# Side-chain replacements in a nanobody against a DUF4367 domain-containing protein

The target was a DUF4367 domain-containing protein from Thermoleophilaceae bacterium.

Target sequence: MSRRRNAPVPLDDASVEGRIQGEAARARGSRIPVYYPTARAPASLFLRDPRVYAITAPGGRAFSSYRMTLKADEIGQYYGIQGTAWKDAPILSGPAEEERRGGRTFEVFKDGDRVRLVAWRTPQGVYWVSNTLLQTLSERQMLAIAESTRPL

Starting nanobody, numbered sequentially along the chain: QVQLQESGGGLVQPGGSLRLSCAASGFTSSTYNSSWVRQAPGEGREWVSFISGDSGSTYYADSVKGRFTIARDNVKNTLYLLMDSLKSDDTAVYYCAKEGEDRGGLFGIYWGQGTQVTVSS

In silico complex, binder last:
């Protein structure tokens, strides 16, 4: 059996479309830096303009937030890149595995053996890549998409 | 705060019919993407059906196409799966799942507890 090298992570380039989405989120009023992806799952497509909104925490405080949504190749499977000024957002509570990549630290949240979210934290807010409903993106894809993100 | 509750499962003979329901509460809008997913004993999760929040377009796995119908009632915040011509291979726990924002606007994917469907003679 021949020695097997790690296969490349299957990804498409998103540099142009991702930046357009990032600039649109800024234009729509995001009050936090917008991270946009430069890589995406194969054959996935950005859906509509990004959403820019406020998340209201218990007690009524509002936090600037955004979401970019992509339709994955599989029917009914959507993933996204999100950010919020709400550093203690409950979606990021619970145990996570840490991964250091490219000078950045990522938190990997799992459901069983599949990745649910890959998150990173900044002084201005918290950000994550959310997997599809059936978590069809691999851990390697999720981490690569997160690492591909750049701030605006 | 978001809750999804499935009902309508049970034991049925091959060729029979069932209607599954999924009551939703705690979302800020009723127009989000919704799915039925099933898991047979010892198997991974299998997507069954999807309804788009925006357009209401419906989609089905090949294994159920022509036999199952997804529908939603936005007034009752209830998702349905109408299951006809059931086969033993349809035996599984059926879950509803919704993408949406809770009352605070936090976007997530939410799952119900599941309802058992058993097709046997």
């Amino acid at each position: 059996m021949s020695r097997r090298r790690n296969a490349p992570v299957p990804l498409d380039d998103a540099s142009v479309e991702g930046r357009i989405q990032g600039e649109a989120a800024r234009a729509r009023g995001s009050r936090i830096p917008v991270y946009y992806p430069t890589a995406r799952a194969p054959a996935s497509l950005f859906l509509r303009d990004p959403r820019v909104y406020a998340i209201t925490a218990p007690g009524g405080r509002a936090f600037s937030s955004y979401r970019m949504t992509l339709k994955a190749d599989e029917i009914g499977q959507y993933y996204g890149i999100q950010g919020t000024a709400w550093k203690d957002a409950p979606i990021l509570s619970g145990p996570a595995e840490e991964e250091r990549r490219g000078g950045r630290t990522f938190e990997v949240f799992k459901d069983g053996d599949r990745v649910r979210l890959v998150a990173w934290r900044t002084p201005q807010g918290v950000y994550w890549v959310s997997n599809t409903l059936l978590q069809t993106l691999s851990e390697r894809q999720m981490l690569a998409i997160a690492e591909s993100t750049r701030p605006l | 705060q978001v809750q999804l509750q499935e009902s309508g499962g049970g034991l049925v003979q091959p060729g029979g019919s069932l209607r599954l329901s999924c009551a939703a509460s705690g979302f800020t809008s009723s127009t989000y993407n919704s799915s039925w997913v099933r898991q047979a004993p010892g198997e991974g999760r299998e997507w069954v059906s999807f309804i788009s929040g925006d357009s209401g377009s419906t989609y089905y796995a090949d294994s159920v196409k022509g036999r199952f119908t997804i529908a939603r009632d936005n007034v009752k915040n209830t998702l349905y799966l109408l299951m006809d011509s059931l086969k033993s291979d349809d035996t599984a726990v059926y879950y509803c799942a919704k993408e949406g924002e809770d009352r605070g606007g936090l976007f997530g994917i939410y799952w119900g507890q599941g309802t058992q469907v058993t097709v046997s003679s």

All structures and effects on binding were computed from models of the complex rather than measured.

## 1. S35I+Y59M+E99M

With S35I+Y59M+E99M, computed binding went down relative to the starting design, which remained the parent. Binder Y59 had rested against target I75, while binder S35 and E99 had only grazed target L133 and Y78, respectively. The variant could not be placed reliably on the target, and the loss could not be traced to any one replacement.

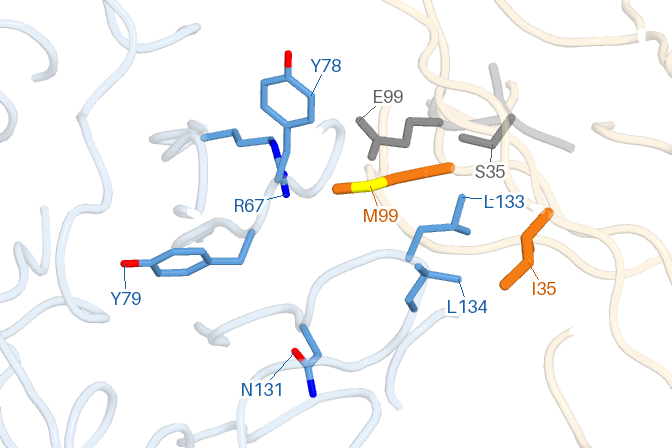
S35I and E99M near target Y78, L133 and L134, with old side chains in gray, new ones in orange and target residues in blue. These views use one predicted model apiece and draw its polar contacts as dashes; a bond that most other predictions lack is treated as absent in the text.

## 2. S35Y

S35Y, in CDR1, increased predicted affinity. Where the small serine had hardly reached target L133, tyrosine lay against target G76 and L133 and hydrogen-bonded to the G76 backbone. Its ring probably filled spare room between these loops while delivering a hydroxyl to the main chain. Elsewhere, binder Y32 gained a hydrogen bond to target R51, while binder W47 and A97 lost contact with target L134 and L133, respectively. This variant became the parent.

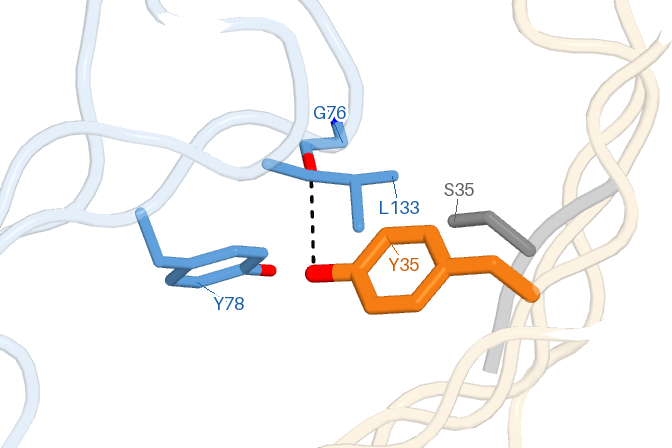
S35Y beside target G76, Y78 and L133.

## 3. Y35F+D54S+I109L

Y35F+D54S+I109L was a much poorer predicted binder and was dropped. In the parent, binder Y35 bonded to the backbone of target G76, binder D54 brushed target L47 and R48, and binder I109 leaned on target L133. No dependable complex emerged for the variant. Phenylalanine lacks the hydroxyl for that bond, a plausible cost, although the other replacements may also have mattered.

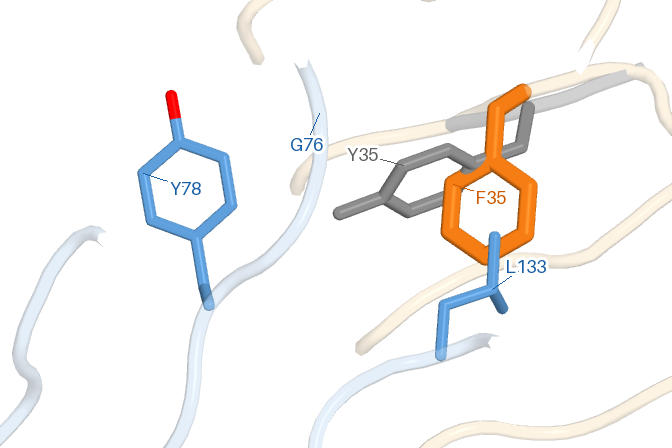
Y35F laid onto the parent's pose, with target G76, Y78 and L133.

## 4. Y32L

The predicted effect of Y32L, in CDR1, was negative. Binder Y32 had both hydrogen-bonded to target R51 and rested against it, whereas leucine made no consistent contact. An aromatic ring with a hydroxyl can engage arginine in ways that an aliphatic chain cannot, which may explain the loss in this background. The parent stayed unchanged.

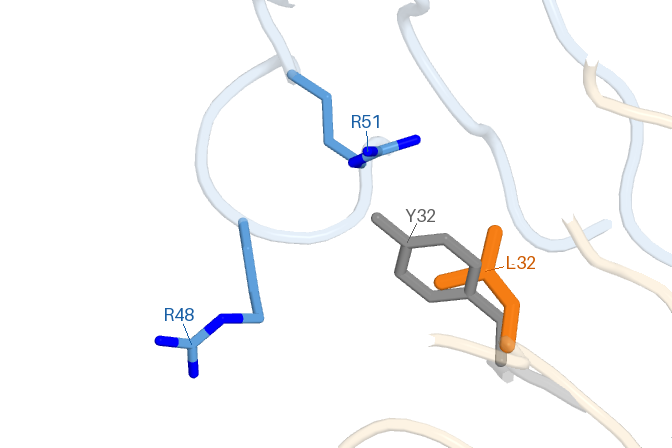
Y32L next to target R48 and R51.

## 5. T31D+D54W

Computed binding went up with T31D+D54W, and both replacements were carried forward. In CDR2, W54 settled against target L47 and R48, which aspartate had only skimmed. Binder position 31 made no lasting contact before or after. The broad indole ring offered the more visible explanation, but neither replacement was tested alone.

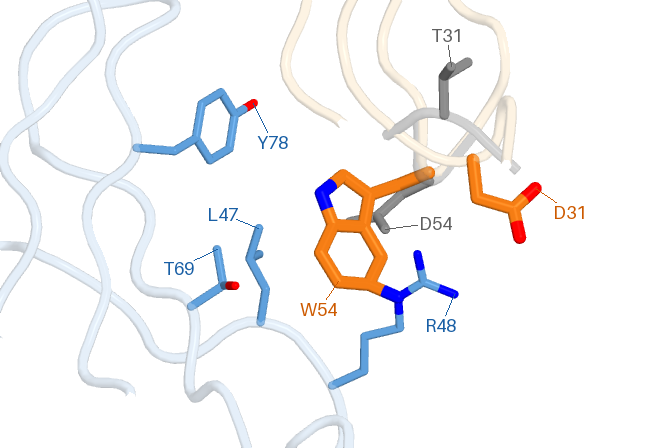
T31D and D54W with target L47, R48, T69 and Y78.

## 6. N33I+F50W

N33I+F50W sharply decreased predicted affinity and was not kept. Binder N33 had sat against target Y78, and binder F50 against target I75 and G76. The variant's position on the target was uncertain. A branched isoleucine or a larger ring may have crowded this loop, though their effects could not be separated.

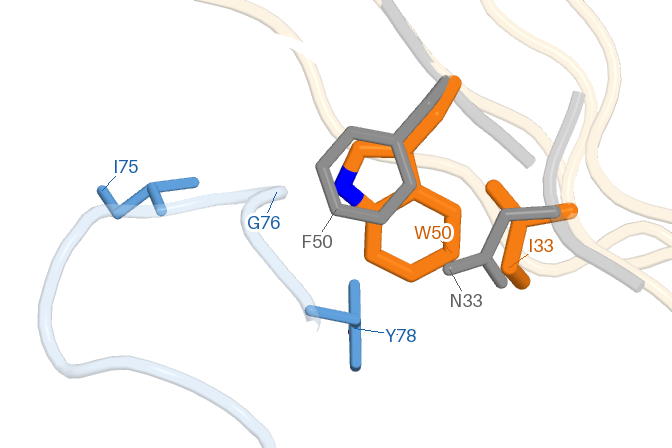
N33I and F50W laid onto the parent's pose, near target I75, G76 and Y78.

## 7. Y35S

The reversion Y35S had a strongly negative predicted effect, so tyrosine stayed. Serine was presumably too short to reproduce the hydrogen bond to target G76 or the packing with target G76 and L133. The starting design had formed a modelled interface with serine here, but this variant gave no trustworthy one, suggesting that the parent now depended on the tyrosine.

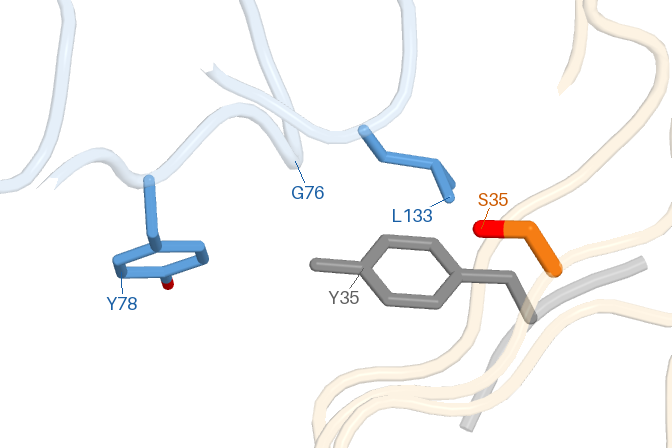
Y35S beside target G76, Y78 and L133.

## 8. E99D+E101D

With E99D+E101D in CDR3, computed binding went far down, and the parent was retained. Binder E101 had formed a salt bridge with target R51, while binder E99 had lightly touched target Y78. The variant found no reliable placement. Aspartate keeps the charge but is one methylene shorter, so reach or geometry probably mattered at one or both positions.

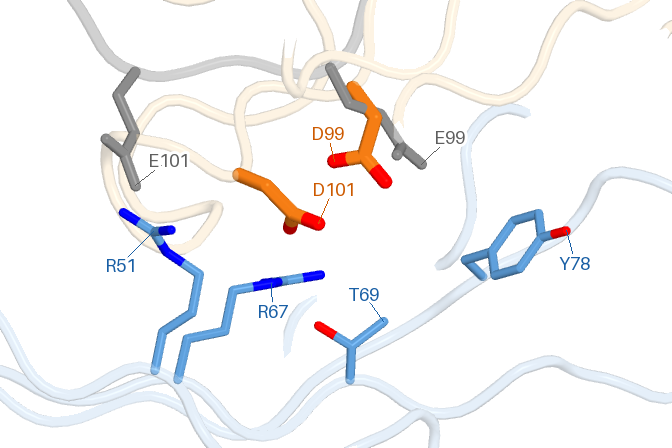
E99D and E101D laid onto the parent's pose, with target R51, R67, T69 and Y78.

## 9. Y32L+W54E+G105Y

Y32L+W54E+G105Y was a much better predicted binder and became the parent. Binder L32 lay against target R51 without tyrosine's hydrogen bond, and binder E54 kept the contact with target L47 but not R48. In CDR3, Y105 only grazed target I55, much as glycine had grazed target Y53 and I55.

The new contacts appeared nearby: binder E101 and L106 met target Y53, and binder R103 met target T56, although binder L106 left target I91. A better-seated CDR3 may therefore explain the gain. Y32L had been unfavorable alone, so it was either tolerated in this setting or outweighed.

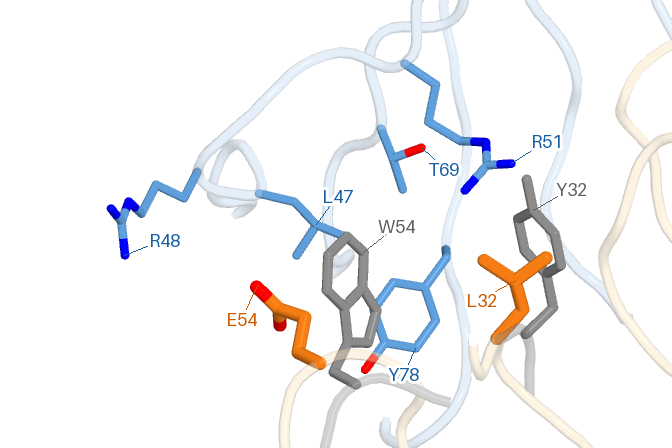
Y32L and W54E near target L47, R48 and R51.

## 10. Y35W+L106E

Predicted affinity decreased greatly with Y35W+L106E, which was set aside. Binder W35 preserved tyrosine's contacts, including the bond to the target G76 backbone. Binder L106, however, had nestled among target Y53, I55, T84 and W86, and glutamate held on to none of them.

The nanobody shifted, with its L32 losing target R51 and its E101 losing target R51 and Y53, while its F107 picked up target I55, I91 and W128. A charge facing a largely nonpolar patch was the likelier cause, though it was not isolated.

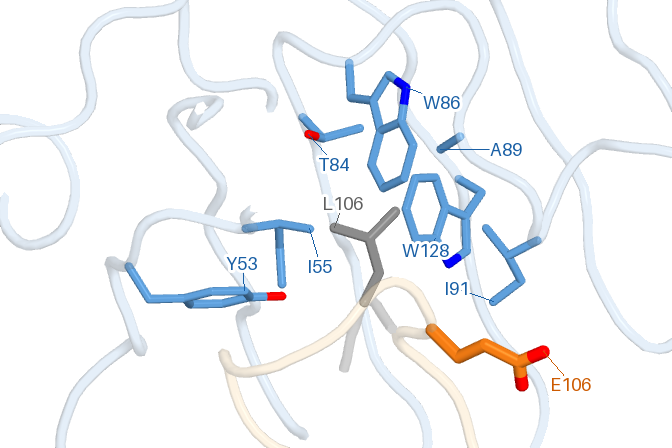
L106E with target Y53, I55, T84, W86, I91 and W128.

## 11. E54V+I109T

E54V+I109T sent computed binding steeply down and was discarded. Binder E54 had contacted target L47, and binder I109 had contacted target L133, but the variant yielded no credible arrangement to compare. Since binder position 54 had already accepted very different side chains, the smaller, polar threonine facing a leucine was the more plausible, if unproven, cause.

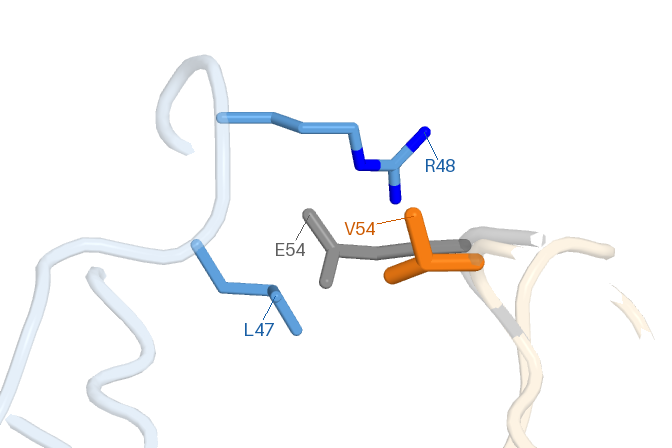
E54V beside target L47 and R48.

## 12. F107P

F107P, in CDR3, gave a far poorer predicted binder, leaving the parent in place. Binder F107 had pressed against target R51, Y53 and R67, and its backbone had hydrogen-bonded to target Y53 and Q82. Proline removes the aromatic ring and the backbone NH, and it constrains the loop. Any of these could explain why no convincing complex was modelled.

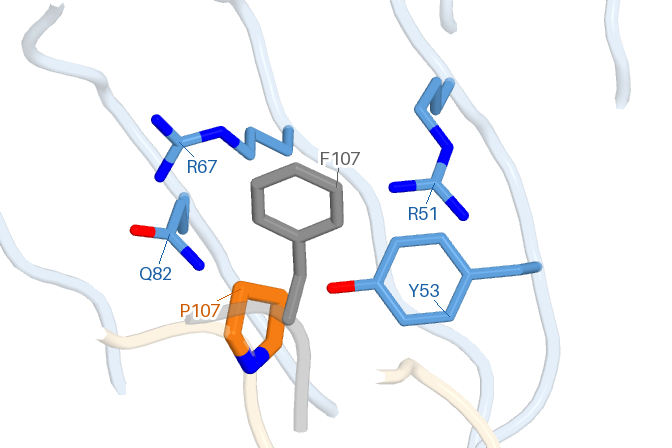
F107P among target R51, Y53, R67 and Q82.

## 13. Y105G

For the reversion Y105G, the predicted effect was strongly negative, and tyrosine was kept. Direct contacts did not explain this: tyrosine had merely brushed target I55, and glycine brushed target Y53, A54 and I55. Elsewhere, binder L32, F50 and E101 lost their packing with target R51, I75 and Y53, respectively. This variant isolated a contribution from binder Y105, which perhaps held CDR3 in shape better than flexible glycine did.

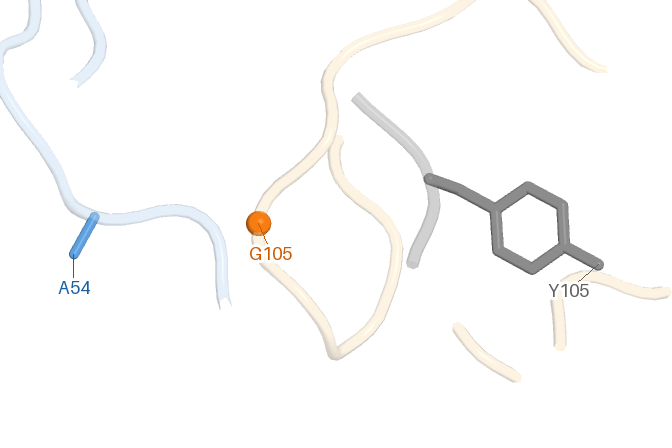
Y105G near target A54, with the parent laid onto the variant's pose.

## 14. N33D+E54Q+L106V

N33D+E54Q+L106V decreased predicted affinity by a wide margin and was not adopted. In the parent, binder N33 met target Y78, binder E54 met target L47, and binder L106 occupied the patch around target I55 and W86. The variant's contacts could not be established. Shorter valine may have underfilled that patch, or the charge changes may have been unfavorable.

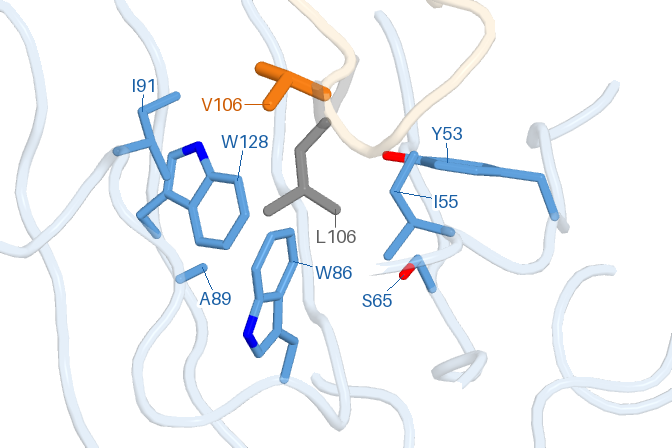
L106V laid onto the parent's pose, with target Y53, I55, W86, I91 and W128.

## 15. Y35R

Computed binding went down sharply with Y35R, and the parent was kept. Tyrosine had fitted against target G76 and L133 and bonded to the G76 backbone, whereas the arginine variant had no well-defined placement. Arginine can also donate hydrogen bonds, but its flexible, charged chain probably suited the space beside a leucine poorly.

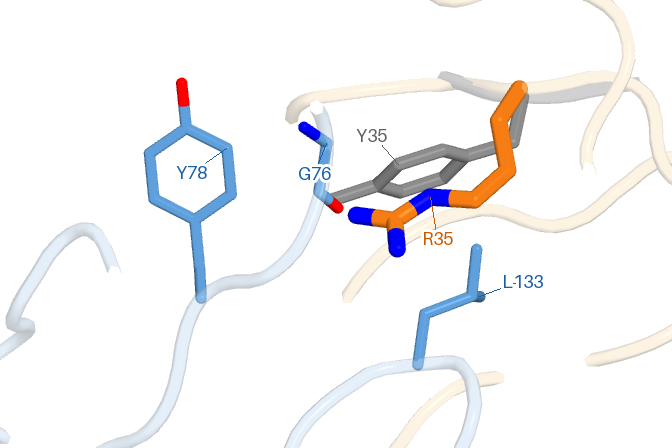
Y35R laid onto the parent's pose, with target G76, Y78 and L133.

## The final design

Variant 9 was the best overall, a far better predicted binder than the start, with a confidently modelled interface. It carried T31D+Y32L+S35Y+D54E+G105Y.

Final sequence: QVQLQESGGGLVQPGGSLRLSCAASGFTSSDLNSYWVRQAPGEGREWVSFISGESGSTYYADSVKGRFTIARDNVKNTLYLLMDSLKSDDTAVYYCAKEGEDRGYLFGIYWGQGTQVTVSS

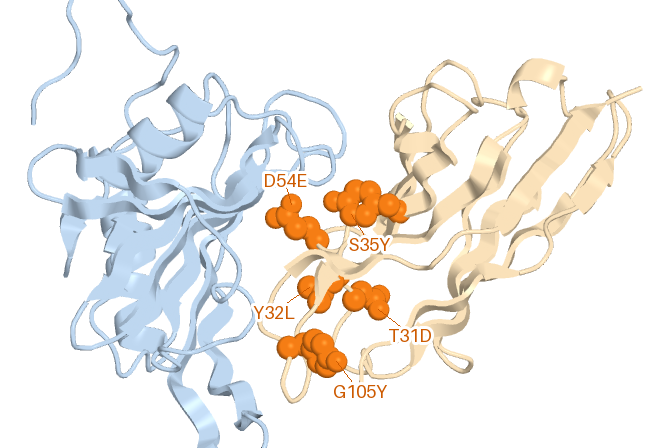
The final complex, with the target in pale blue, the binder in pale orange and side chains that differ from the start as orange spheres.

## What this target wants from a binder

The predictions favored tyrosine at binder position 35, with a ring to meet target L133 and a donor for the target G76 backbone. Tryptophan made the same contacts, but was tried only in an unfavorable pair.

In CDR3, they favored glutamate at 101 to reach target R51, leucine at 106 for the nonpolar patch around target I55 and W86, phenylalanine at 107 with its backbone free to hydrogen-bond, and isoleucine at 109 against target L133. Binder Y105 was strongly preferred to glycine despite little direct contact. Binder N33, W47, F50 and W111 completed the cover over target I75, G76, Y78, L133 and L134, while binder positions 31, 32 and 54 appeared more adaptable, depending on their neighbors.

The predictions most clearly disfavored serine or arginine at binder position 35, glycine at 105 and proline at 107. With less certainty, because the replacements came in groups, they also argued against shortening the CDR3 glutamates, making 106 charged or smaller, and altering 33, 50 or 109.